The target is single strand binding protein: MNKVILMGRLTRDPELRYTSGENSMAVARYTLAIDRAVKKQGEQSADFINCVAFSKAAEFAEKYFRQGMRVLVSGRLQTAKEKIQKEQVIIVQVWMQMDL

The starting antibody Fv, with heavy chain (HC) and light chain (LC) each numbered sequentially, is: VH: EVQLVQSGAEVKKPGESLKISCKGSGYTFTKYYIGWVRQMPGKGLEWMGMINPKFSKPYYSEKFKVQVTISADKSISTAYLQWSSLKASDTAMYYCARNISTSPLVLRYWGQGTLVTVSS VL: DIVMTQTPLSLSVTPGQPASISCRSSQSLDDPFRPGNLHWYLQKPGQSPQLLIYEISNRASGVPDRFSGSGSGTDFTLKISRVEAEDVGVYYCMQGRNRRATFGQGTKVEIK

This is the structural model for those sequences.
Amino acid sequence: MNKVILMGRLTRDPELRYTSGENSMAVARYTLAIDRAVKKQGEQSADFINCVAFSKAAEFAEKYFRQGMRVLVSGRLQTAKEKIQKEQVIIVQVWMQMDL
Amino acid sequence: EVQLVQSGAEVKKPGESLKISCKGSGYTFTKYYIGWVRQMPGKGLEWMGMINPKFSKPYYSEKFKVQVTISADKSISTAYLQWSSLKASDTAMYYCARNISTSPLVLRYWGQGTLVTVSS
Amino acid sequence: DIVMTQTPLSLSVTPGQPASISCRSSQSLDDPFRPGNLHWYLQKPGQSPQLLIYEISNRASGVPDRFSGSGSGTDFTLKISRVEAEDVGVYYCMQGRNRRATFGQGTKVEIK
Repeated sequence: MNKVILMGRLTRDPELRYTSGENSMAVARYTLAIDRAVKKQGEQSADFINCVAFSKAAEFAEKYFRQGMRVLVSGRLQTAKEKIQKEQVIIVQVWMQMDL
Repeated sequence: EVQLVQSGAEVKKPGESLKISCKGSGYTFTKYYIGWVRQMPGKGLEWMGMINPKFSKPYYSEKFKVQVTISADKSISTAYLQWSSLKASDTAMYYCARNISTSPLVLRYWGQGTLVTVSS
Repeated sequence: DIVMTQTPLSLSVTPGQPASISCRSSQSLDDPFRPGNLHWYLQKPGQSPQLLIYEISNRASGVPDRFSGSGSGTDFTLKISRVEAEDVGVYYCMQGRNRRATFGQGTKVEIK
């Protein structure tokens, strides 16, 4: 089983793009700031989790999400290699709840 | 071919309203953003904001978000920039621009510009 | 907002000589999701702006290879290896982080 549930605030408005071609698909990227339960001096007070949404979930994010909004998302963890770099853990979002 | 054709030059008085247009052709209008850029006489470029025309969702620069309204009518492939009450300081050239598919702020195609003159 | 600072603001170049324009951002433009948030535009006299370089180093279609871009973090550079008469105009850098753009002040390039 690979399931993740996160609640946090959008650091920025989502970035929407469409894949090229006849059957183009919406892809939205955004980052959630998730507060840590214990705040330690000299450390980040939040974790920053990169999310990717596809198709209807991507268009939902473009339509409704904005910077500073607190959202609940669920999806799965997925490793991905970047063009230049090492693997990243990315939340592949399936569905989101706005306005907790 | 992708084209952005803007409405003609405007001469207005302070306090009047104005709505200028940018019509896109040669592409699927709803799959790209339309951005607006101001250039005051003898000055540089200023990004004002952009709109996703599929959802009529605008994004504003902080400087402009209370000064103008950005809108679109996707049924006629047209974006708009609008003032409710013009000021002399709104005298400028206004450009619309369309992004590339992979990045919303890479402005590949530009309109010819609309000169707005506001004077008493 | 991210402030973009260009230097120099004006540049007078002998034809065939190189030119270099610096652009500095008030914050890092690095982004895990995009390969670069810094773009260059040219506005020739009496014309609309045109895309020159996108995502730091990619030339737009139809841009000669004498134009090149580089940089990372907060420091970016546009280079013209051999300035030609058609290269006159005002060059702008633009950051595109966070769905909100900011232009630099512009650099006017003239021929001596």

Every structure and outcome here is computed, and none is measured.

## Design 1: LC R97K and R99N

Assuming the binder acquires LC R97K and R99N, the complex is predicted to be less stable. In CDR-L3, lysine keeps one positive charge while asparagine removes another. Neither version has a reliable pose to explain the loss, and the starting sequence remains the working design.

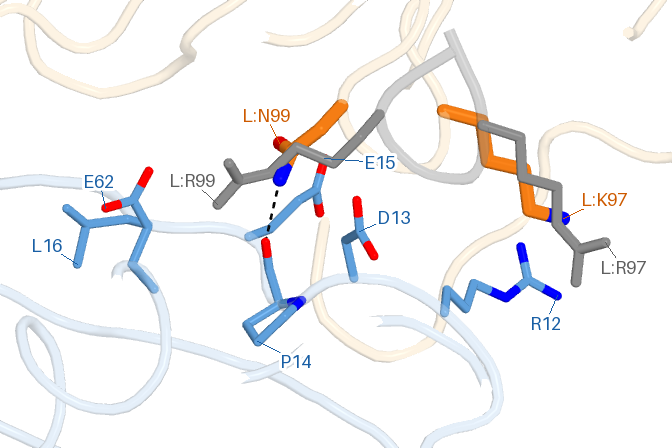
LC R97K and R99N (old side chains gray, new orange) with target R12, D13, P14, E15, L16 and E62 (blue). These views use one predicted model apiece and draw its polar contacts as dashes; the discussion ignores those that don't recur across predictions.

## Design 2: HC S103N

Under HC S103N, predicted binding is essentially unaffected. This CDR-H3 residue grows but stays polar and neutral, and its contacts are uncertain. The working design keeps serine.

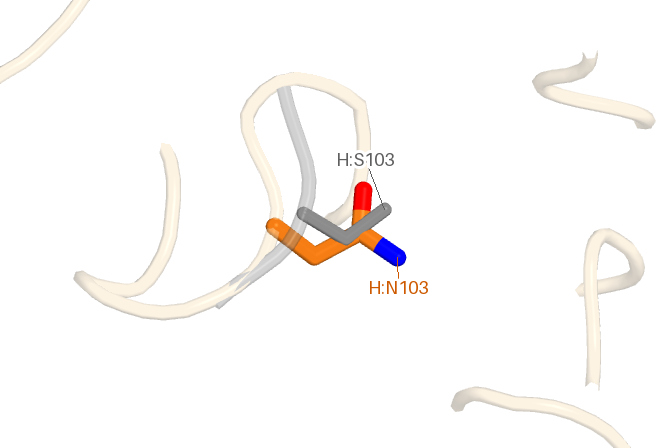
HC S103N, with no target residue near enough to draw.

## Design 3: LC F33E and R99S

The prediction for LC F33E with R99S: probably a loss in affinity. CDR-L1 loses an aromatic ring, and both substitutions make the binder more negative. Their effects cannot be separated, and neither is kept.

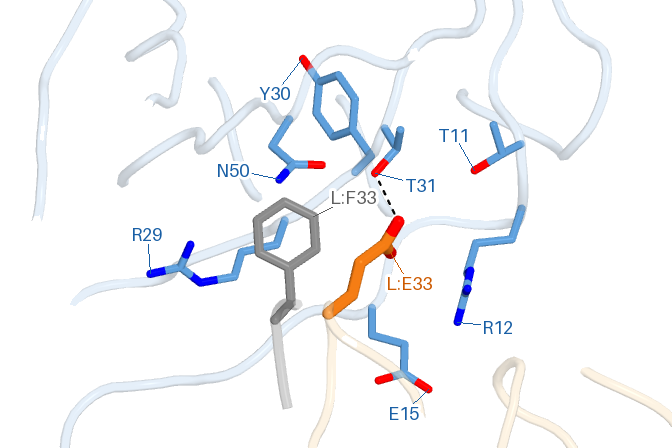
LC F33E with target residues including E15, R29 and N50.

## Design 4: HC Y59Q and LC N98R

Combining HC Y59Q with LC N98R weakens modelled binding. CDR-H2 trades a ring for an amide, while CDR-L3 gains a third consecutive arginine. No dependable pose shows which matters, and both are dropped.

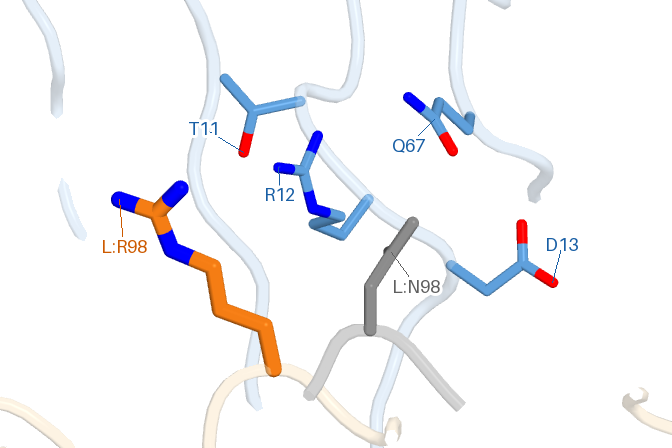
LC N98R with target T11, R12, D13 and Q67.

## Design 5: HC K31F and LC N98W

With HC K31F and LC N98W, the complex is expected to be less stable. Bulky aromatics replace polar side chains in CDR-H1 and CDR-L3, but what they touch is unresolved. The working design stands.

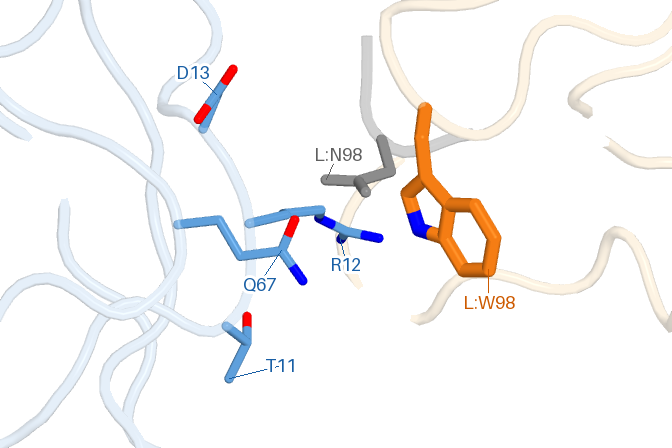
LC N98W with target T11, R12, D13 and Q67.

## Design 6: HC Y59R

Under HC Y59R, computed binding is worse, so tyrosine stays. As in design 4, a flexible polar side chain replaces the ring. This suggests tyrosine suits the position, though no trustworthy contacts show why.

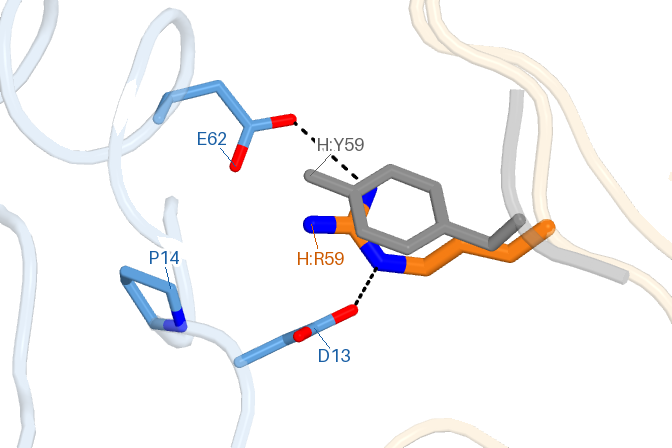
HC Y59R with target D13, P14 and E62.

## Design 7: LC N98S

The forecast for LC N98S: probably lower affinity. Serine is smaller than asparagine, whereas the earlier replacements were larger, so the amide's size may fit best. Without a settled pose that is tentative, but asparagine is retained.

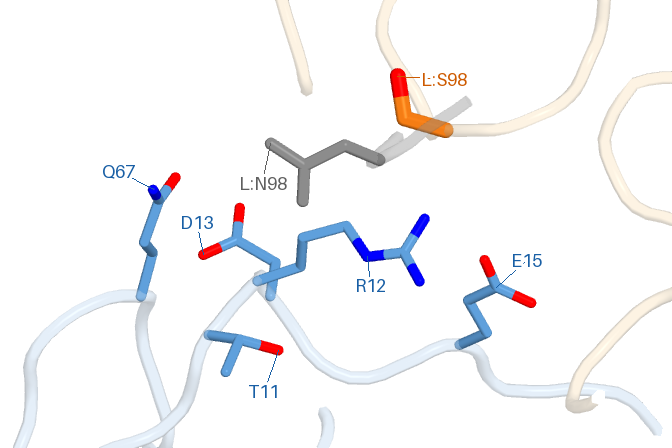
LC N98S with target T11, R12, D13, E15 and Q67.

## Design 8: LC D31K and F33L

LC D31K with F33L weakens predicted binding. CDR-L1 undergoes a charge reversal and again loses its ring, this time to another hydrophobic residue. With the geometry uncertain, either could be responsible, and both are discarded.

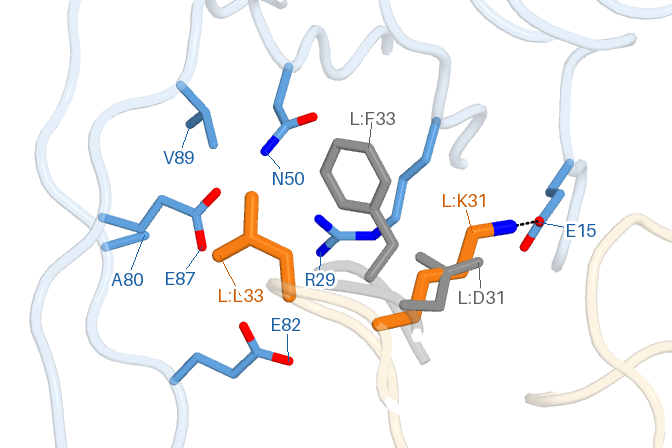
LC D31K and F33L with target residues including E15, R29, E87 and V89.

## Design 9: LC F33W and R99Y

If the binder takes on LC F33W and R99Y, the modelled complex becomes less stable. One ring grows and another replaces a positive charge. The pose is too uncertain to explain the result, and the pair is set aside.

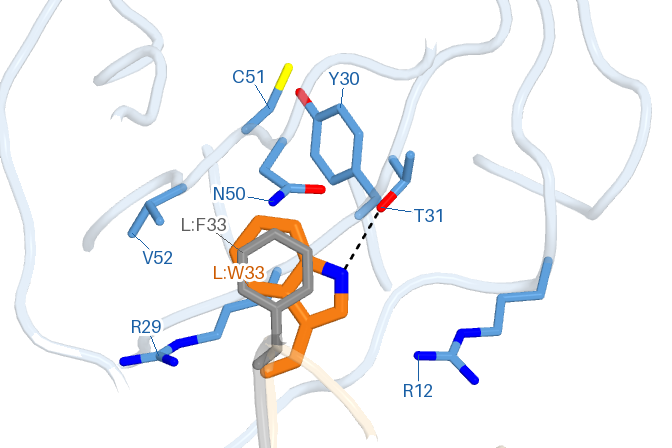
LC F33W with target residues including R29, N50 and V52.

## Design 10: LC R99H

Under LC R99H, binding is predicted to be worse. Histidine is shorter than arginine and mostly uncharged, so reach or charge may matter in this background, although the contacts are unknown. Arginine stays.

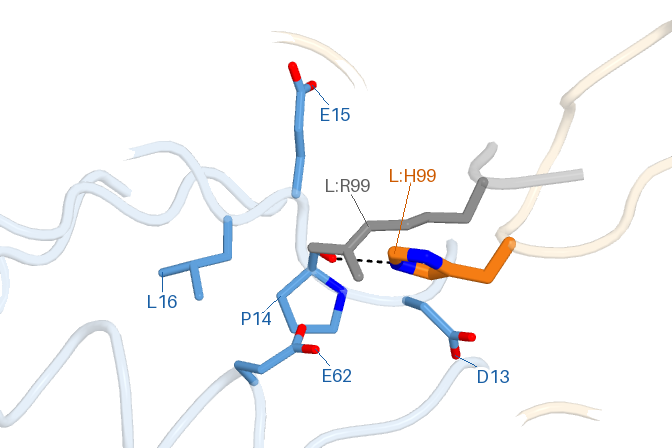
LC R99H with target D13, P14, E15, L16 and E62.

## Design 11: LC R99Y

The computed verdict on LC R99Y: probably a loss in affinity. This isolates half of design 9 and shows that tyrosine is unfavorable by itself. Rings may fit poorly here, though no firm pose confirms it. The working design is unchanged.

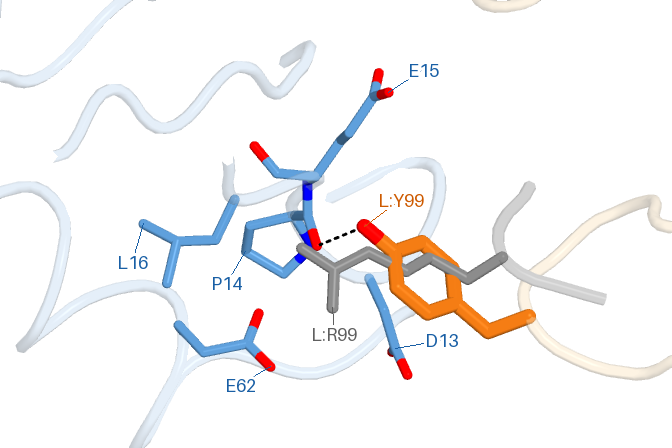
LC R99Y with target D13, P14, E15, L16 and E62.

## Design 12: HC S101R

HC S101R strengthens predicted binding. With serine, the binder could not be placed reliably; now it can, and the CDR-H3 arginine lies against target Y18 and hydrogen-bonds to target S24. Its length and flat guanidinium group plausibly supply contacts beyond serine's reach. This becomes the working design.

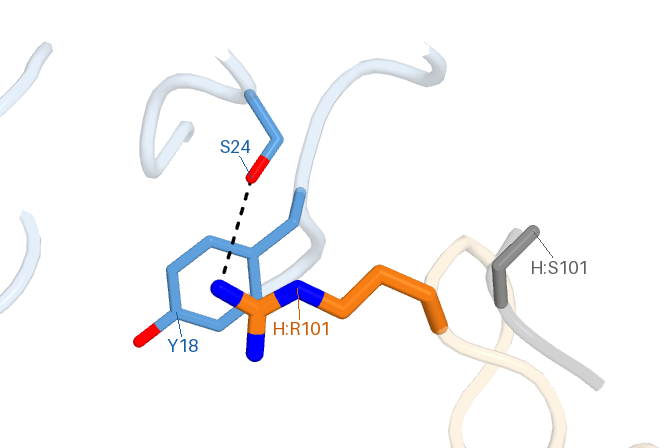
HC S101R with target Y18 and S24.

## Design 13: HC F55R and R101T

Assuming the binder acquires HC F55R and R101T, the complex is predicted to be far less stable. In the working design, HC F55 of CDR-H2 rests against helical target residues E59, E62 and K63, while HC R101 engages target Y18 and S24. The variant has no reliable pose, perhaps because two anchors go at once, though their shares are unknown. Neither substitution is kept.

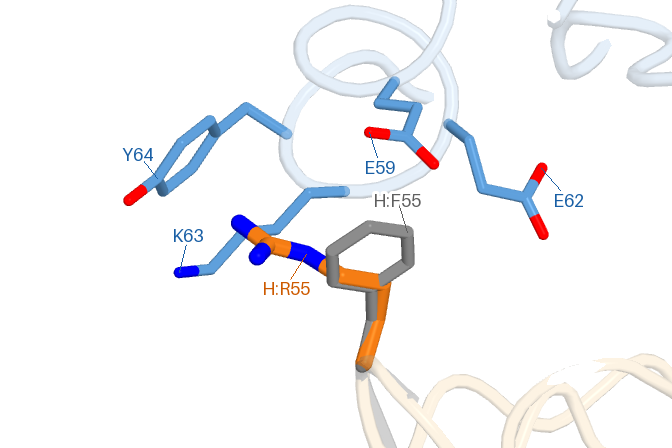
HC F55R, laid onto the earlier design's pose, with target E59, E62, K63 and Y64.

## Design 14: LC P32N and R99N

Under LC P32N and R99N, modelled binding is far better. LC position 32 touches target E82 both before and after. LC N99 preserves arginine's hydrogen bond to the target P14 backbone and its contact with target E15, but gives up target L16 and a salt bridge to target E62.

Elsewhere, HC N52 now meets target E62, LC D30 meets target I84, and LC F33 shifts from target N50 to E15. LC R34 no longer presses against the like-charged target R17.

The gain may come from this rearrangement and the eased repulsion. Since LC R99N also appears in the weaker design 1 and P32N is untested alone, neither earns sole credit. Both enter the working design.

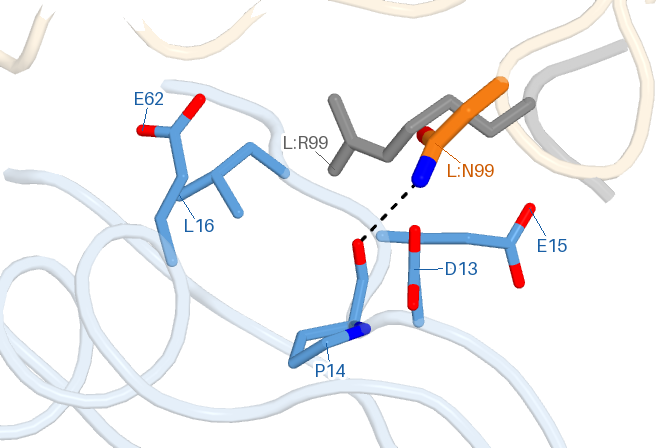
LC R99N with target D13, P14, E15, L16 and E62.

## Design 15: HC K57M

The prediction for HC K57M: probably a large loss in affinity. The CDR-H2 lysine hydrogen-bonds to the backbone of target E62, whereas methionine leans on target R66. Its side chain cannot donate a hydrogen bond, and the new packing apparently fails to compensate. Lysine stays.

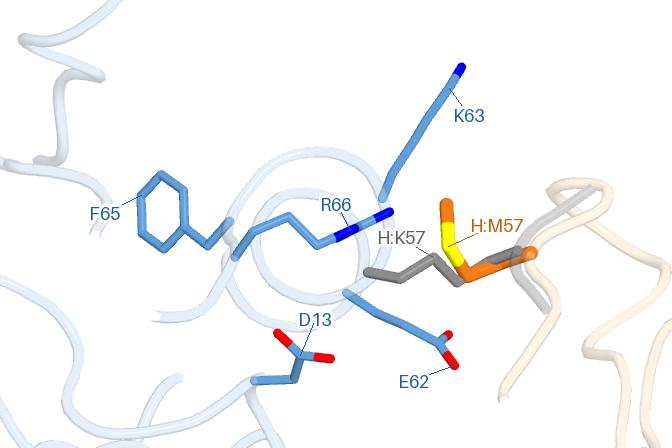
HC K57M with target D13, E62, K63, F65 and R66.

## Design 16: HC S103N and LC R34F

HC S103N with LC R34F strengthens computed binding. HC N103 touches target R17, where serine had no lasting contact. LC position 34 loses its salt bridge to target E15 and hydrogen bond to the target L16 backbone, but the ring keeps contact with target E15 and adds R17, V27 and R29.

Nearby, HC P104 and LC N37 also engage target R17. LC F33 exchanges target E15 and R17 for V52, and LC D30 leaves target I84.

A neutral ring plausibly sits between two target arginines more comfortably than another arginine does. HC S103N made little difference in design 2, which points toward LC R34F, but that background was different. Both are carried forward.

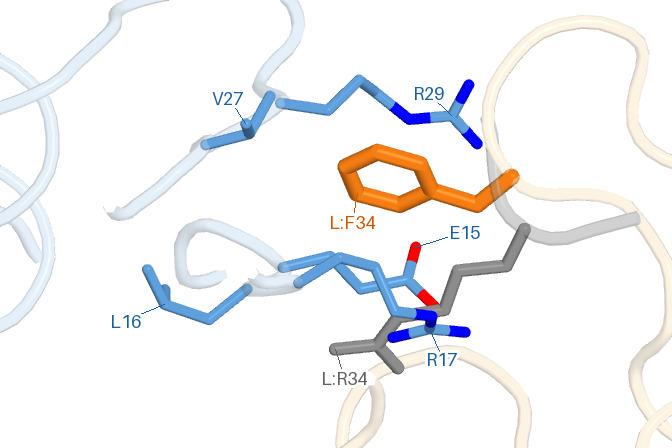
LC R34F with target E15, L16, R17, V27 and R29.

## The resulting binder

Design 16 is the best overall, with far better predicted binding than the start. It carries HC S101R and S103N with LC P32N, R34F and R99N: VH: EVQLVQSGAEVKKPGESLKISCKGSGYTFTKYYIGWVRQMPGKGLEWMGMINPKFSKPYYSEKFKVQVTISADKSISTAYLQWSSLKASDTAMYYCARNIRTNPLVLRYWGQGTLVTVSS VL: DIVMTQTPLSLSVTPGQPASISCRSSQSLDDNFFPGNLHWYLQKPGQSPQLLIYEISNRASGVPDRFSGSGSGTDFTLKISRVEAEDVGVYYCMQGRNNRATFGQGTKVEIK

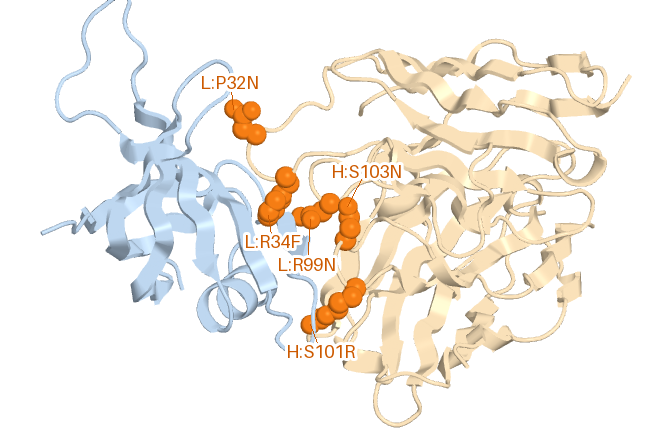
The final complex, with the target pale blue, the binder pale orange and side chains that differ from the start as orange spheres.

## What the target wants

Along the target's strands, the predictions favor broad side chains that can lie across the surface. HC R101 covers target Y18 while hydrogen-bonding to S24, and LC F33 and F34 together cover target V27, V52, V89 and neighboring arginines. Compact amides suit CDR-L3 in the final setting, where LC N98 and N99 meet target R12, P14 and E15.

At the target helix, they favor a ring at HC 55 surrounded by hydrogen-bond donors. HC Y33, N52, K57 and Y59 all bond to target E62, while HC K54 pairs with target E59.

They argue against methionine at HC 57, arginine at HC 59, serine at LC 98, histidine or tyrosine at LC 99, and replacing HC F55 and R101 together. Salt bridges need not always be preserved: those at LC 34 and 99 both disappear in designs with better predicted binding.